# Nanobody variants against a mycobacterial PknH-like protein

The target was the PknH-like extracellular domain-containing protein from Mycobacterium.

Target sequence: MASEPGDNNDHWVNQAVVSFPSAAKASSFVETTAGKWKNCAGKTVTVTNKSKTYRWTFAQVVGSPPRITMLETQEGAEGWECQRAMSVANNVIVDINSCGYHITDQGGALVDKIHKETKY

Starting nanobody: QVQLVESGGGLVQPGGSLRLSCAASGFTFSNYVTGWFRQDPGKEREFVAALSGSGDTTAYADSVKGRFTISRDNAKNTLYLQMNNPKPEDTAVYYCARGRPNSLFISPLDFDYWGQGTQVTVSS

Folding the sequences together gives this model.
């Protein structure tokens, strides 16, 4: 988890843009990734750092390749959530984690924007 | 080349304990989140536990929290899973896995490399 409530941060975003040798390899990666995310759906994970403990619950995977998203909600954090979003266009994958208190589809929107604005 | 080799699996009885080891090579072990997944026959792999490169951050699935302890020895490039008070439901093939290179962040979604696995069987 890249951001935590109570840090005076209202929003946090991490992004990665990865090119693959071919569109087929990039598409295969997103297919594999969707399966990995589905294995976490509905599960709760407890993370501990320096005696602080956080519990995160995973929602269901939304969508399907070439574009998937997944919401993670932090227990007892007054609605702090992270949306993971991943999408492929041609041989390029954009992978976003967007966190905040009023997450709707900010991660998905950012993935779409990056693909639209990036020449491939 | 990234390699993860699990060992220490076997038959264990209720009230017993077992320690799994994972020898890592082909990457700078201390820079990566590493962890354990498990898989029952006919089911999907399930997250068990993970540990940041420094060892300062741990993550556990609810089903094992309080019973299993993840640890690492960066000098030996080895990841461990101490399994205390195992239950029949813990019977599975256990896989060592490598996550992201940033050791401060742990997400079950980000594991890309797995070993061949080691069988753990908890007898009734």
């Amino acid at each position: 988890m890249a951001s935590e409530p109570g840090d005076n941060n209202d929003h946090w975003v991490n992004q990665a843009v990865v090119s693959f040798p071919s569109a087929a390899k990039a598409s295969s990666f997103v297919e594999t990734t969707a399966g990995k995310w589905k294995n976490c759906a509905g599960k709760t994970v407890t993370v501990t750092n320096k005696s602080k403990t956080y519990r995160w619950t995973f929602a269901q995977v939304v969508g399907s390749p070439p574009r998937i998203t997944m919401l993670e909600t932090q227990e007892g954090a007054e609605g702090w959530e992270c949306q993971r979003a991943m999408s492929v266009a041609n041989n390029v994958i954009v992978d976003i984690n967007s966190c905040g208190y009023h997450i709707t589809d900010q991660g998905g929107a950012l993935v779409d924007k990056i693909h639209k604005e990036t020449k491939y | 080349q990234v390699q993860l080799v699990e060992s220490g699996g076997g038959l264990v009885q209720p009230g017993g304990s077992l320690r799994l080891s994972c020898a890592a090579s082909g990457f700078t072990f201390s820079n990566y989140v590493t962890g354990w997944f498990r898989q029952d026959p006919g089911k999907e792999r399930e997250f068990v536990a993970a540990l940041s490169g420094s060892g300062d951050t741990t993550a556990y699935a609810d089903s094992v929290k309080g019973r299993f302890t993840i640890s690492r020895d960066n000098a030996k490039n080895t990841l461990y899973l101490q399994m205390n008070n195992p239950k029949p439901e813990d019977t599975a093939v256990y896989y060592c896995a490598r996550g992201r290179p940033n050791s401060l962040f742990i997400s079950p979604l980000d594991f890309d490399y797995w070993g061949q696995g080691t069988q753990v069987t908890v007898s009734s």

All structures, and all effects on binding, were computed rather than measured.

## CDR2 and the central stretch of CDR3

The first variant combined binder Thr58 to Asp, Ser107 to Glu, Asp110 to Glu and Asp112 to Tyr (numbered sequentially along the chain), and was a much poorer predicted binder than the starting sequence. Thr58 had paired backbones with target Thr48, while Asp110 and Asp112 had formed salt bridges with target Arg84 and Lys36, respectively. The variant could not be placed reliably, leaving the cause unresolved.

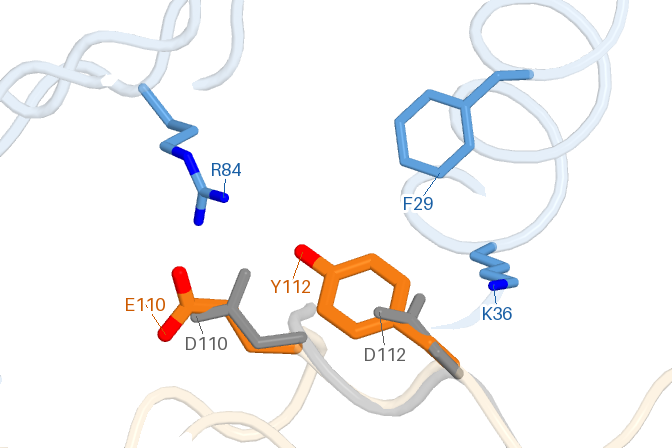
Asp112 to Tyr and Asp110 to Glu overlaid on the earlier pose, with old side chains gray, new ones orange and target Phe29, Lys36 and Arg84 blue. The close-ups each come from a single predicted structure, whose polar contacts are dashed; the text goes by what most predictions agree on, which may be fewer bonds.

Phe105 to Tyr with Phe111 to Met gave a better predicted binder, which became the parent sequence. Phe105 had lacked a stable contact, whereas Tyr105 hydrogen-bonded to target Asn14 and lay against target Arg84 and Asn97. Position 111 kept its backbone bond to target Lys36. A hydroxyl-bearing ring plausibly suited this polar patch, though neither replacement was tested alone.

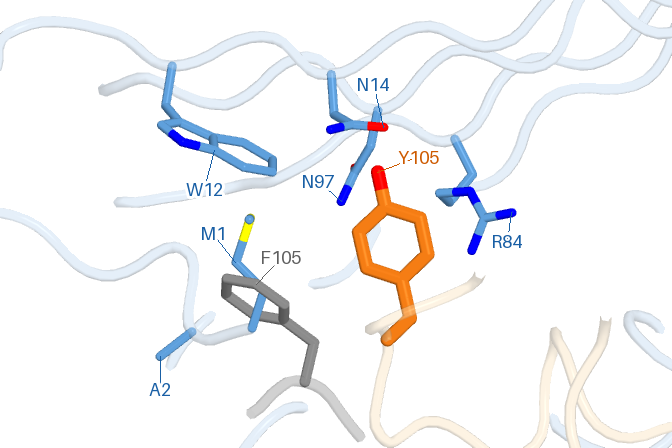
Phe105 to Tyr beside target Trp12, Asn14, Arg84 and Asn97.

Asp56 to His with Arg100 to Gln made a comparable predicted binder and was not kept. Either residue at 56 only grazed the target. Gln100 gave up contact with target Phe29 but removed a positive charge near target Arg84, effects that may have cancelled.

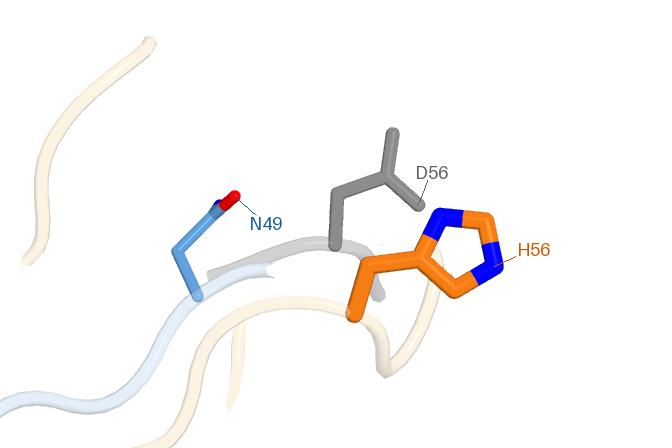
Asp56 to His near target Asn49.

Asp110 to Ala produced a far poorer predicted binder. It removed the carboxylate that paired with target Arg84, and no dependable complex emerged. This parent sequence apparently needed an acidic partner for that arginine, despite the like charge of target Asp95 nearby.

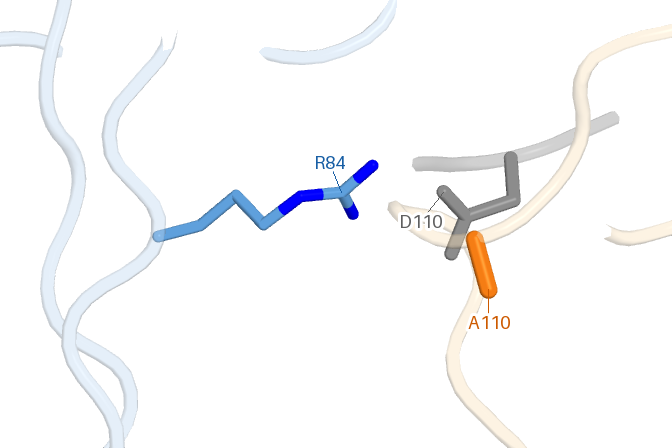
Asp110 to Ala beside target Arg84.

With Thr57 to Pro, Arg100 to Trp, Leu104 to Phe and Pro108 to Ala, the nanobody was a much poorer predicted binder. Thr57 had hydrogen-bonded to target Asn49, and Pro108 had rested on target Cys40 and Phe58. Proline at 57 might also have distorted the neighbouring backbone pairing, but the model was too uncertain to tell.

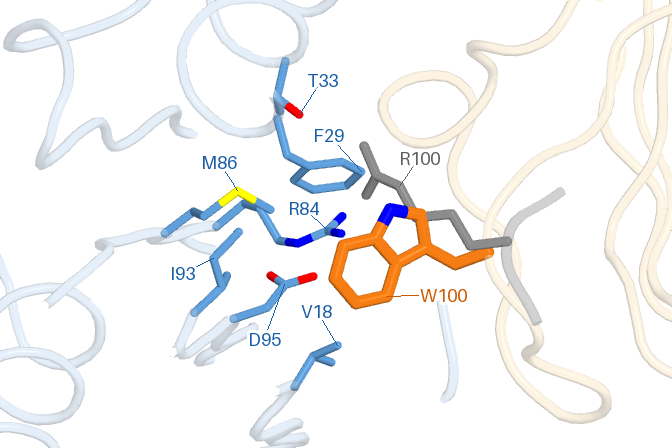
Arg100 to Trp among target Val18, Phe29, Arg84 and Asp95.

Changing CDR2 through Asp56 to Met, Thr57 to Ser, Thr58 to Val and Ala59 to Phe also yielded a far poorer predicted binder, with no trustworthy binding mode. This segment had run alongside target Val47, Thr48 and Asn49. A bulky ring replacing the alanine against target Val47 may have crowded the strand pairing.

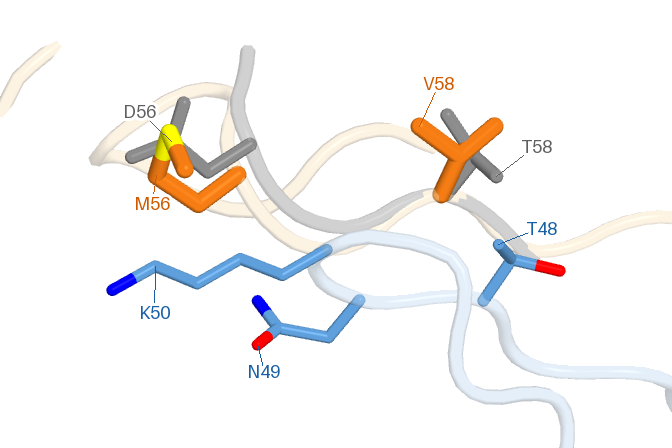
Asp56 to Met and Thr58 to Val overlaid on the earlier pose, near target Thr48, Asn49 and Lys50.

Pro108 to Ala, on its own, gave a poorer predicted binder. Alanine only brushed target Cys40 and Phe58, and binder Met111 lost its backbone bond to target Lys36. The proline ring probably both covered this nonpolar surface and held CDR3 in shape.

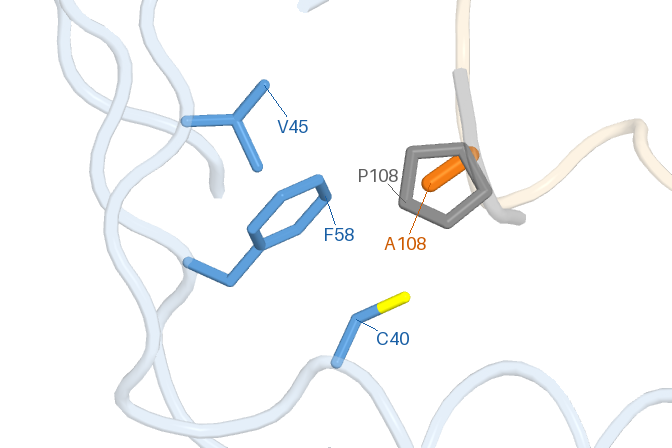
Pro108 to Ala beside target Cys40, Val45 and Phe58.

The variant carrying Thr57 to Arg, Leu104 to Arg, Tyr105 to Gln and Asp110 to Leu was a much poorer predicted binder. Its placement was uncertain, but it lacked both the ring against target Asn14 and the acid facing target Arg84. The earlier alanine replacement suggested that losing the acid could have been enough.

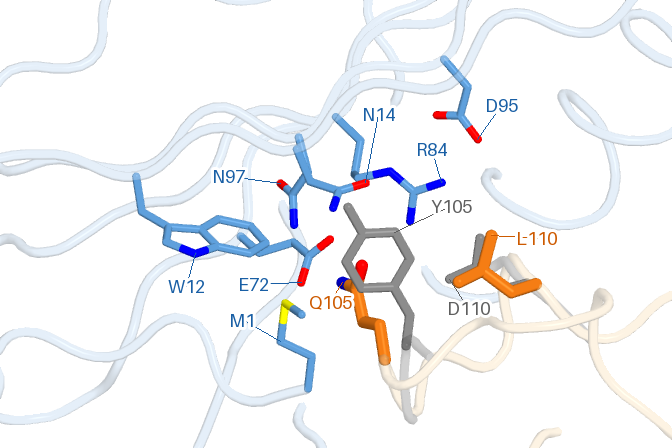
Tyr105 to Gln and Asp110 to Leu overlaid on the earlier pose, near target Asn14, Arg84 and Asn97.

Thr58 to Arg, Arg100 to Pro, Tyr105 to Phe and Leu109 to Asp together made a far poorer predicted binder, again without a credible complex. Leu109 had nestled among target Trp37, Cys40, Phe58 and Met70. Burying a carboxylate there would likely be costly, although the other replacements may have contributed.

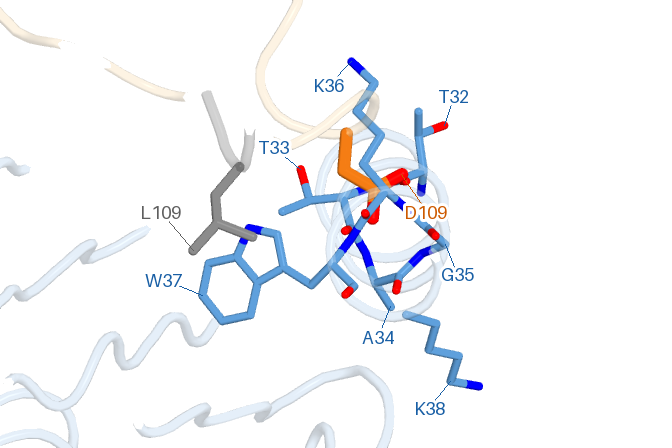
Leu109 to Asp overlaid on the earlier pose, beside target Thr32 through Lys38.

## CDR3 position 112 and its surroundings

Asp112 to Trp resulted in a better predicted binder and was carried into the parent sequence. The salt bridge to target Lys36 gave way to packing against target Val18, Phe20, Phe29, Met86, Ile93 and Asp95. Binder Arg100 also gained contacts with target Asn14 and Ala16. Covering this largely hydrophobic patch seemed to outweigh the lost charge pair.

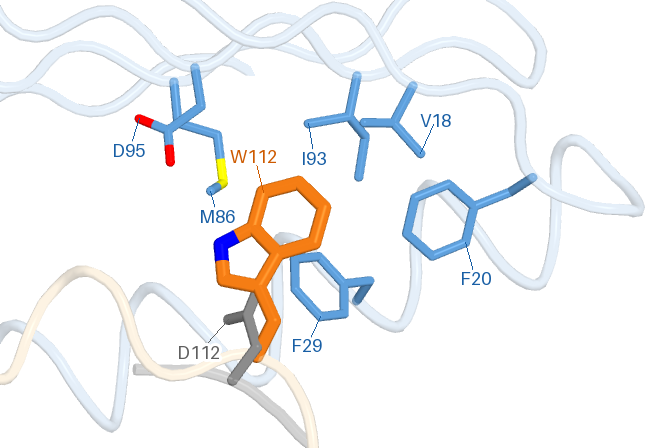
Asp112 to Trp among target Val18, Phe20, Phe29, Met86 and Ile93, with the old binder overlaid on the new pose.

Asp56 to Asn with Trp112 to Ile left a much poorer predicted binder. Position 56 remained peripheral, while Ile112 reached only target Phe29. Hydrophobicity alone appeared insufficient without the breadth of tryptophan.

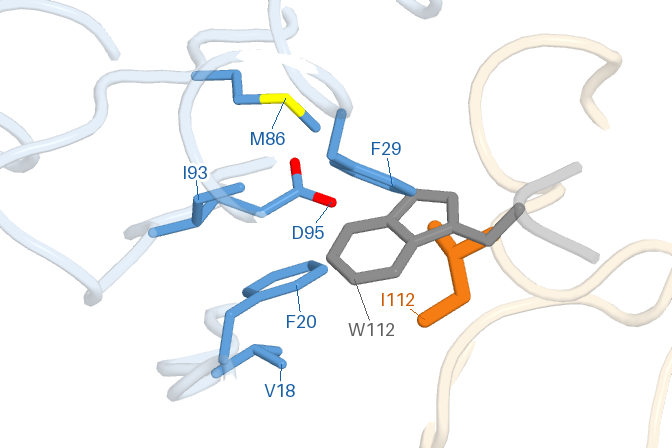
Trp112 to Ile with target Val18, Phe20, Phe29, Met86 and Ile93.

## The CDR3 tip and the surface around target Arg84

Tyr105 to Phe gave an equivalent predicted binder, so the parent sequence stood. In that parent, Tyr105 had shifted to touch target Trp12 and Trp56 and hydrogen-bond to target Glu72. Phenylalanine kept only the Trp56 contact, suggesting that the hydroxyl was dispensable in this setting.

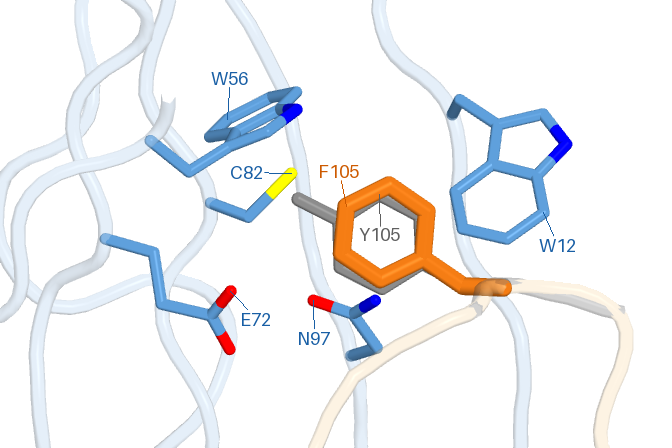
Tyr105 to Phe near target Trp12, Trp56 and Glu72.

Ser103 to Asp made a poorer predicted binder. Neither side chain engaged the target consistently. Binder Trp112 lost its contact with target Ile93, but nothing at position 103 itself explained the decline.

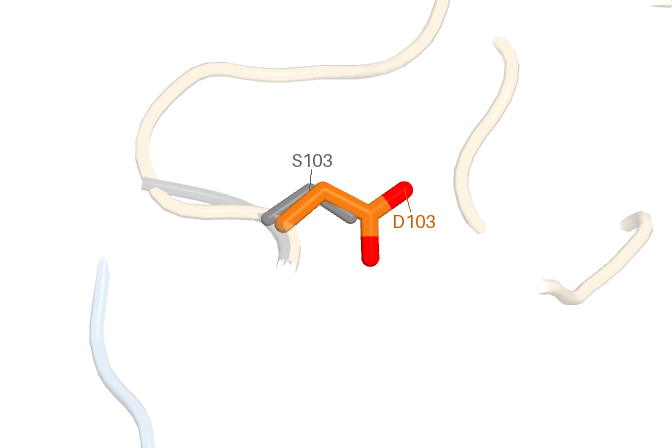
Ser103 to Asp, with no target residue near enough to draw.

Combining Ser103 to Asp, Leu104 to Pro, Tyr105 to Phe and Asp110 to Ala produced a better predicted binder, and all four entered the parent sequence. Asp103 now formed the salt bridge with target Arg84, which Ala110 scarcely reached. Pro104 kept leucine's contact with target Trp12, and Phe105 settled against target Glu72, Cys82 and Asn97. The replacements at 103 and 110 had each hurt alone, the latter in an earlier parent. Together they apparently handed the acid's role from one position to another, perhaps helped by proline reshaping the loop.

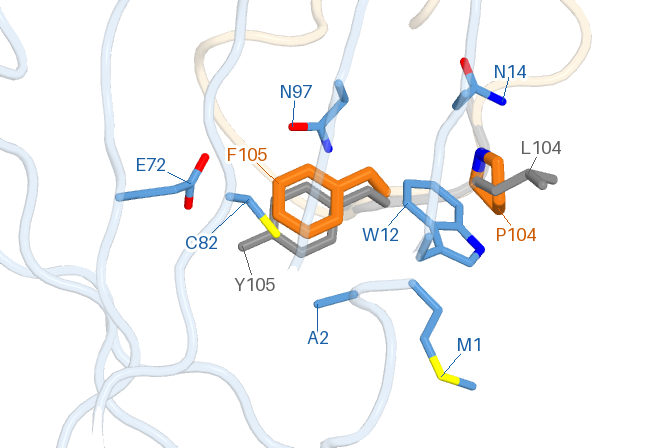
Tyr105 to Phe and Leu104 to Pro near target Trp12, Glu72, Cys82 and Asn97.

Asp103 to Ser, Pro104 to His, Ala110 to Asp and Trp112 to Phe added up to a far poorer predicted binder. Asp110 reclaimed the bridge to target Arg84, but positions 103 and 104 disengaged, and Phe112 met only target Phe29. That shrunken footprint echoed the isoleucine variant and probably contributed.

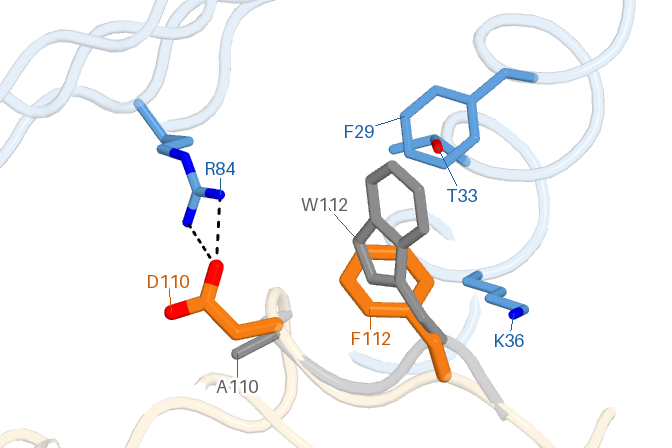
Trp112 to Phe and Ala110 to Asp near target Phe29, Lys36 and Arg84, with the old binder overlaid on the new pose.

A variant with Pro104 to Leu, Phe105 to Leu, Leu109 to His and Ala110 to Tyr was a much poorer predicted binder. Both new leucines touched target Met1, and Tyr110 hydrogen-bonded to target Glu72 and Asn97. However, His109 lacked leucine's contacts with target Cys40 and Arg84, and binder Trp112 lost target Ile93. A polar ring in the hydrophobic site at 109 may have cost more than the new bonds returned.

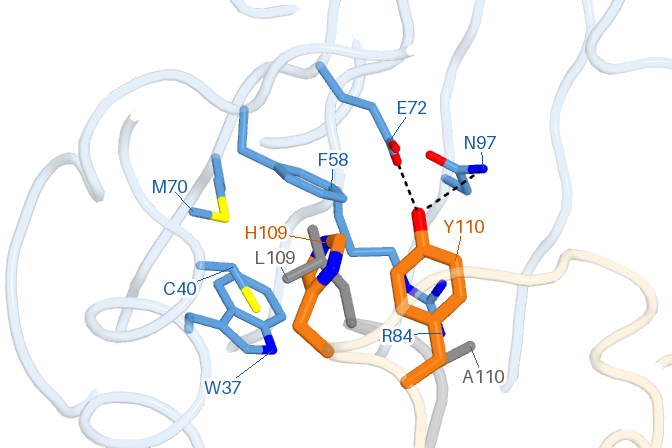
Leu109 to His and Ala110 to Tyr among target Trp37, Phe58, Glu72 and Arg84.

## The interface as a whole

The best design, a far better predicted binder than the start, carried Ser103 to Asp, Leu104 to Pro, Asp110 to Ala, Phe111 to Met and Asp112 to Trp. Position 105 had returned to phenylalanine.

Final sequence: QVQLVESGGGLVQPGGSLRLSCAASGFTFSNYVTGWFRQDPGKEREFVAALSGSGDTTAYADSVKGRFTISRDNAKNTLYLQMNNPKPEDTAVYYCARGRPNDPFISPLAMWYWGQGTQVTVSS

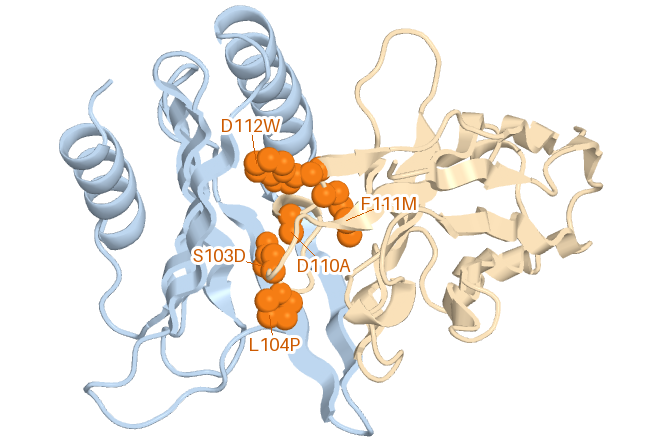
The final complex, with the target pale blue, the binder pale orange and side chains that differ from the start as orange spheres.

The predictions favored hydrophobic CDR3 anchors at two sites. Binder Trp112 spanned the patch around target Phe20, Phe29 and Met86, while binder Pro108 and Leu109 covered the one around target Trp37, Cys40 and Phe58. They also favored an acid within reach of target Arg84, supplied from binder position 103 or 110 depending on the rest of the loop. Position 105 accepted either Phe or Tyr once Trp112 was present. Outside CDR3, binder Thr58 and Tyr60 paired backbones with target Thr48 and Thr46, and binder Thr57 hydrogen-bonded to target Asn49.

The predictions disfavored leaving target Arg84 without an acidic partner and trimming binder Pro108 to alanine. Smaller hydrophobic residues in place of Trp112, polar or charged residues at 109 and wholesale changes to CDR2 also looked best avoided, although that evidence came only from combined replacements.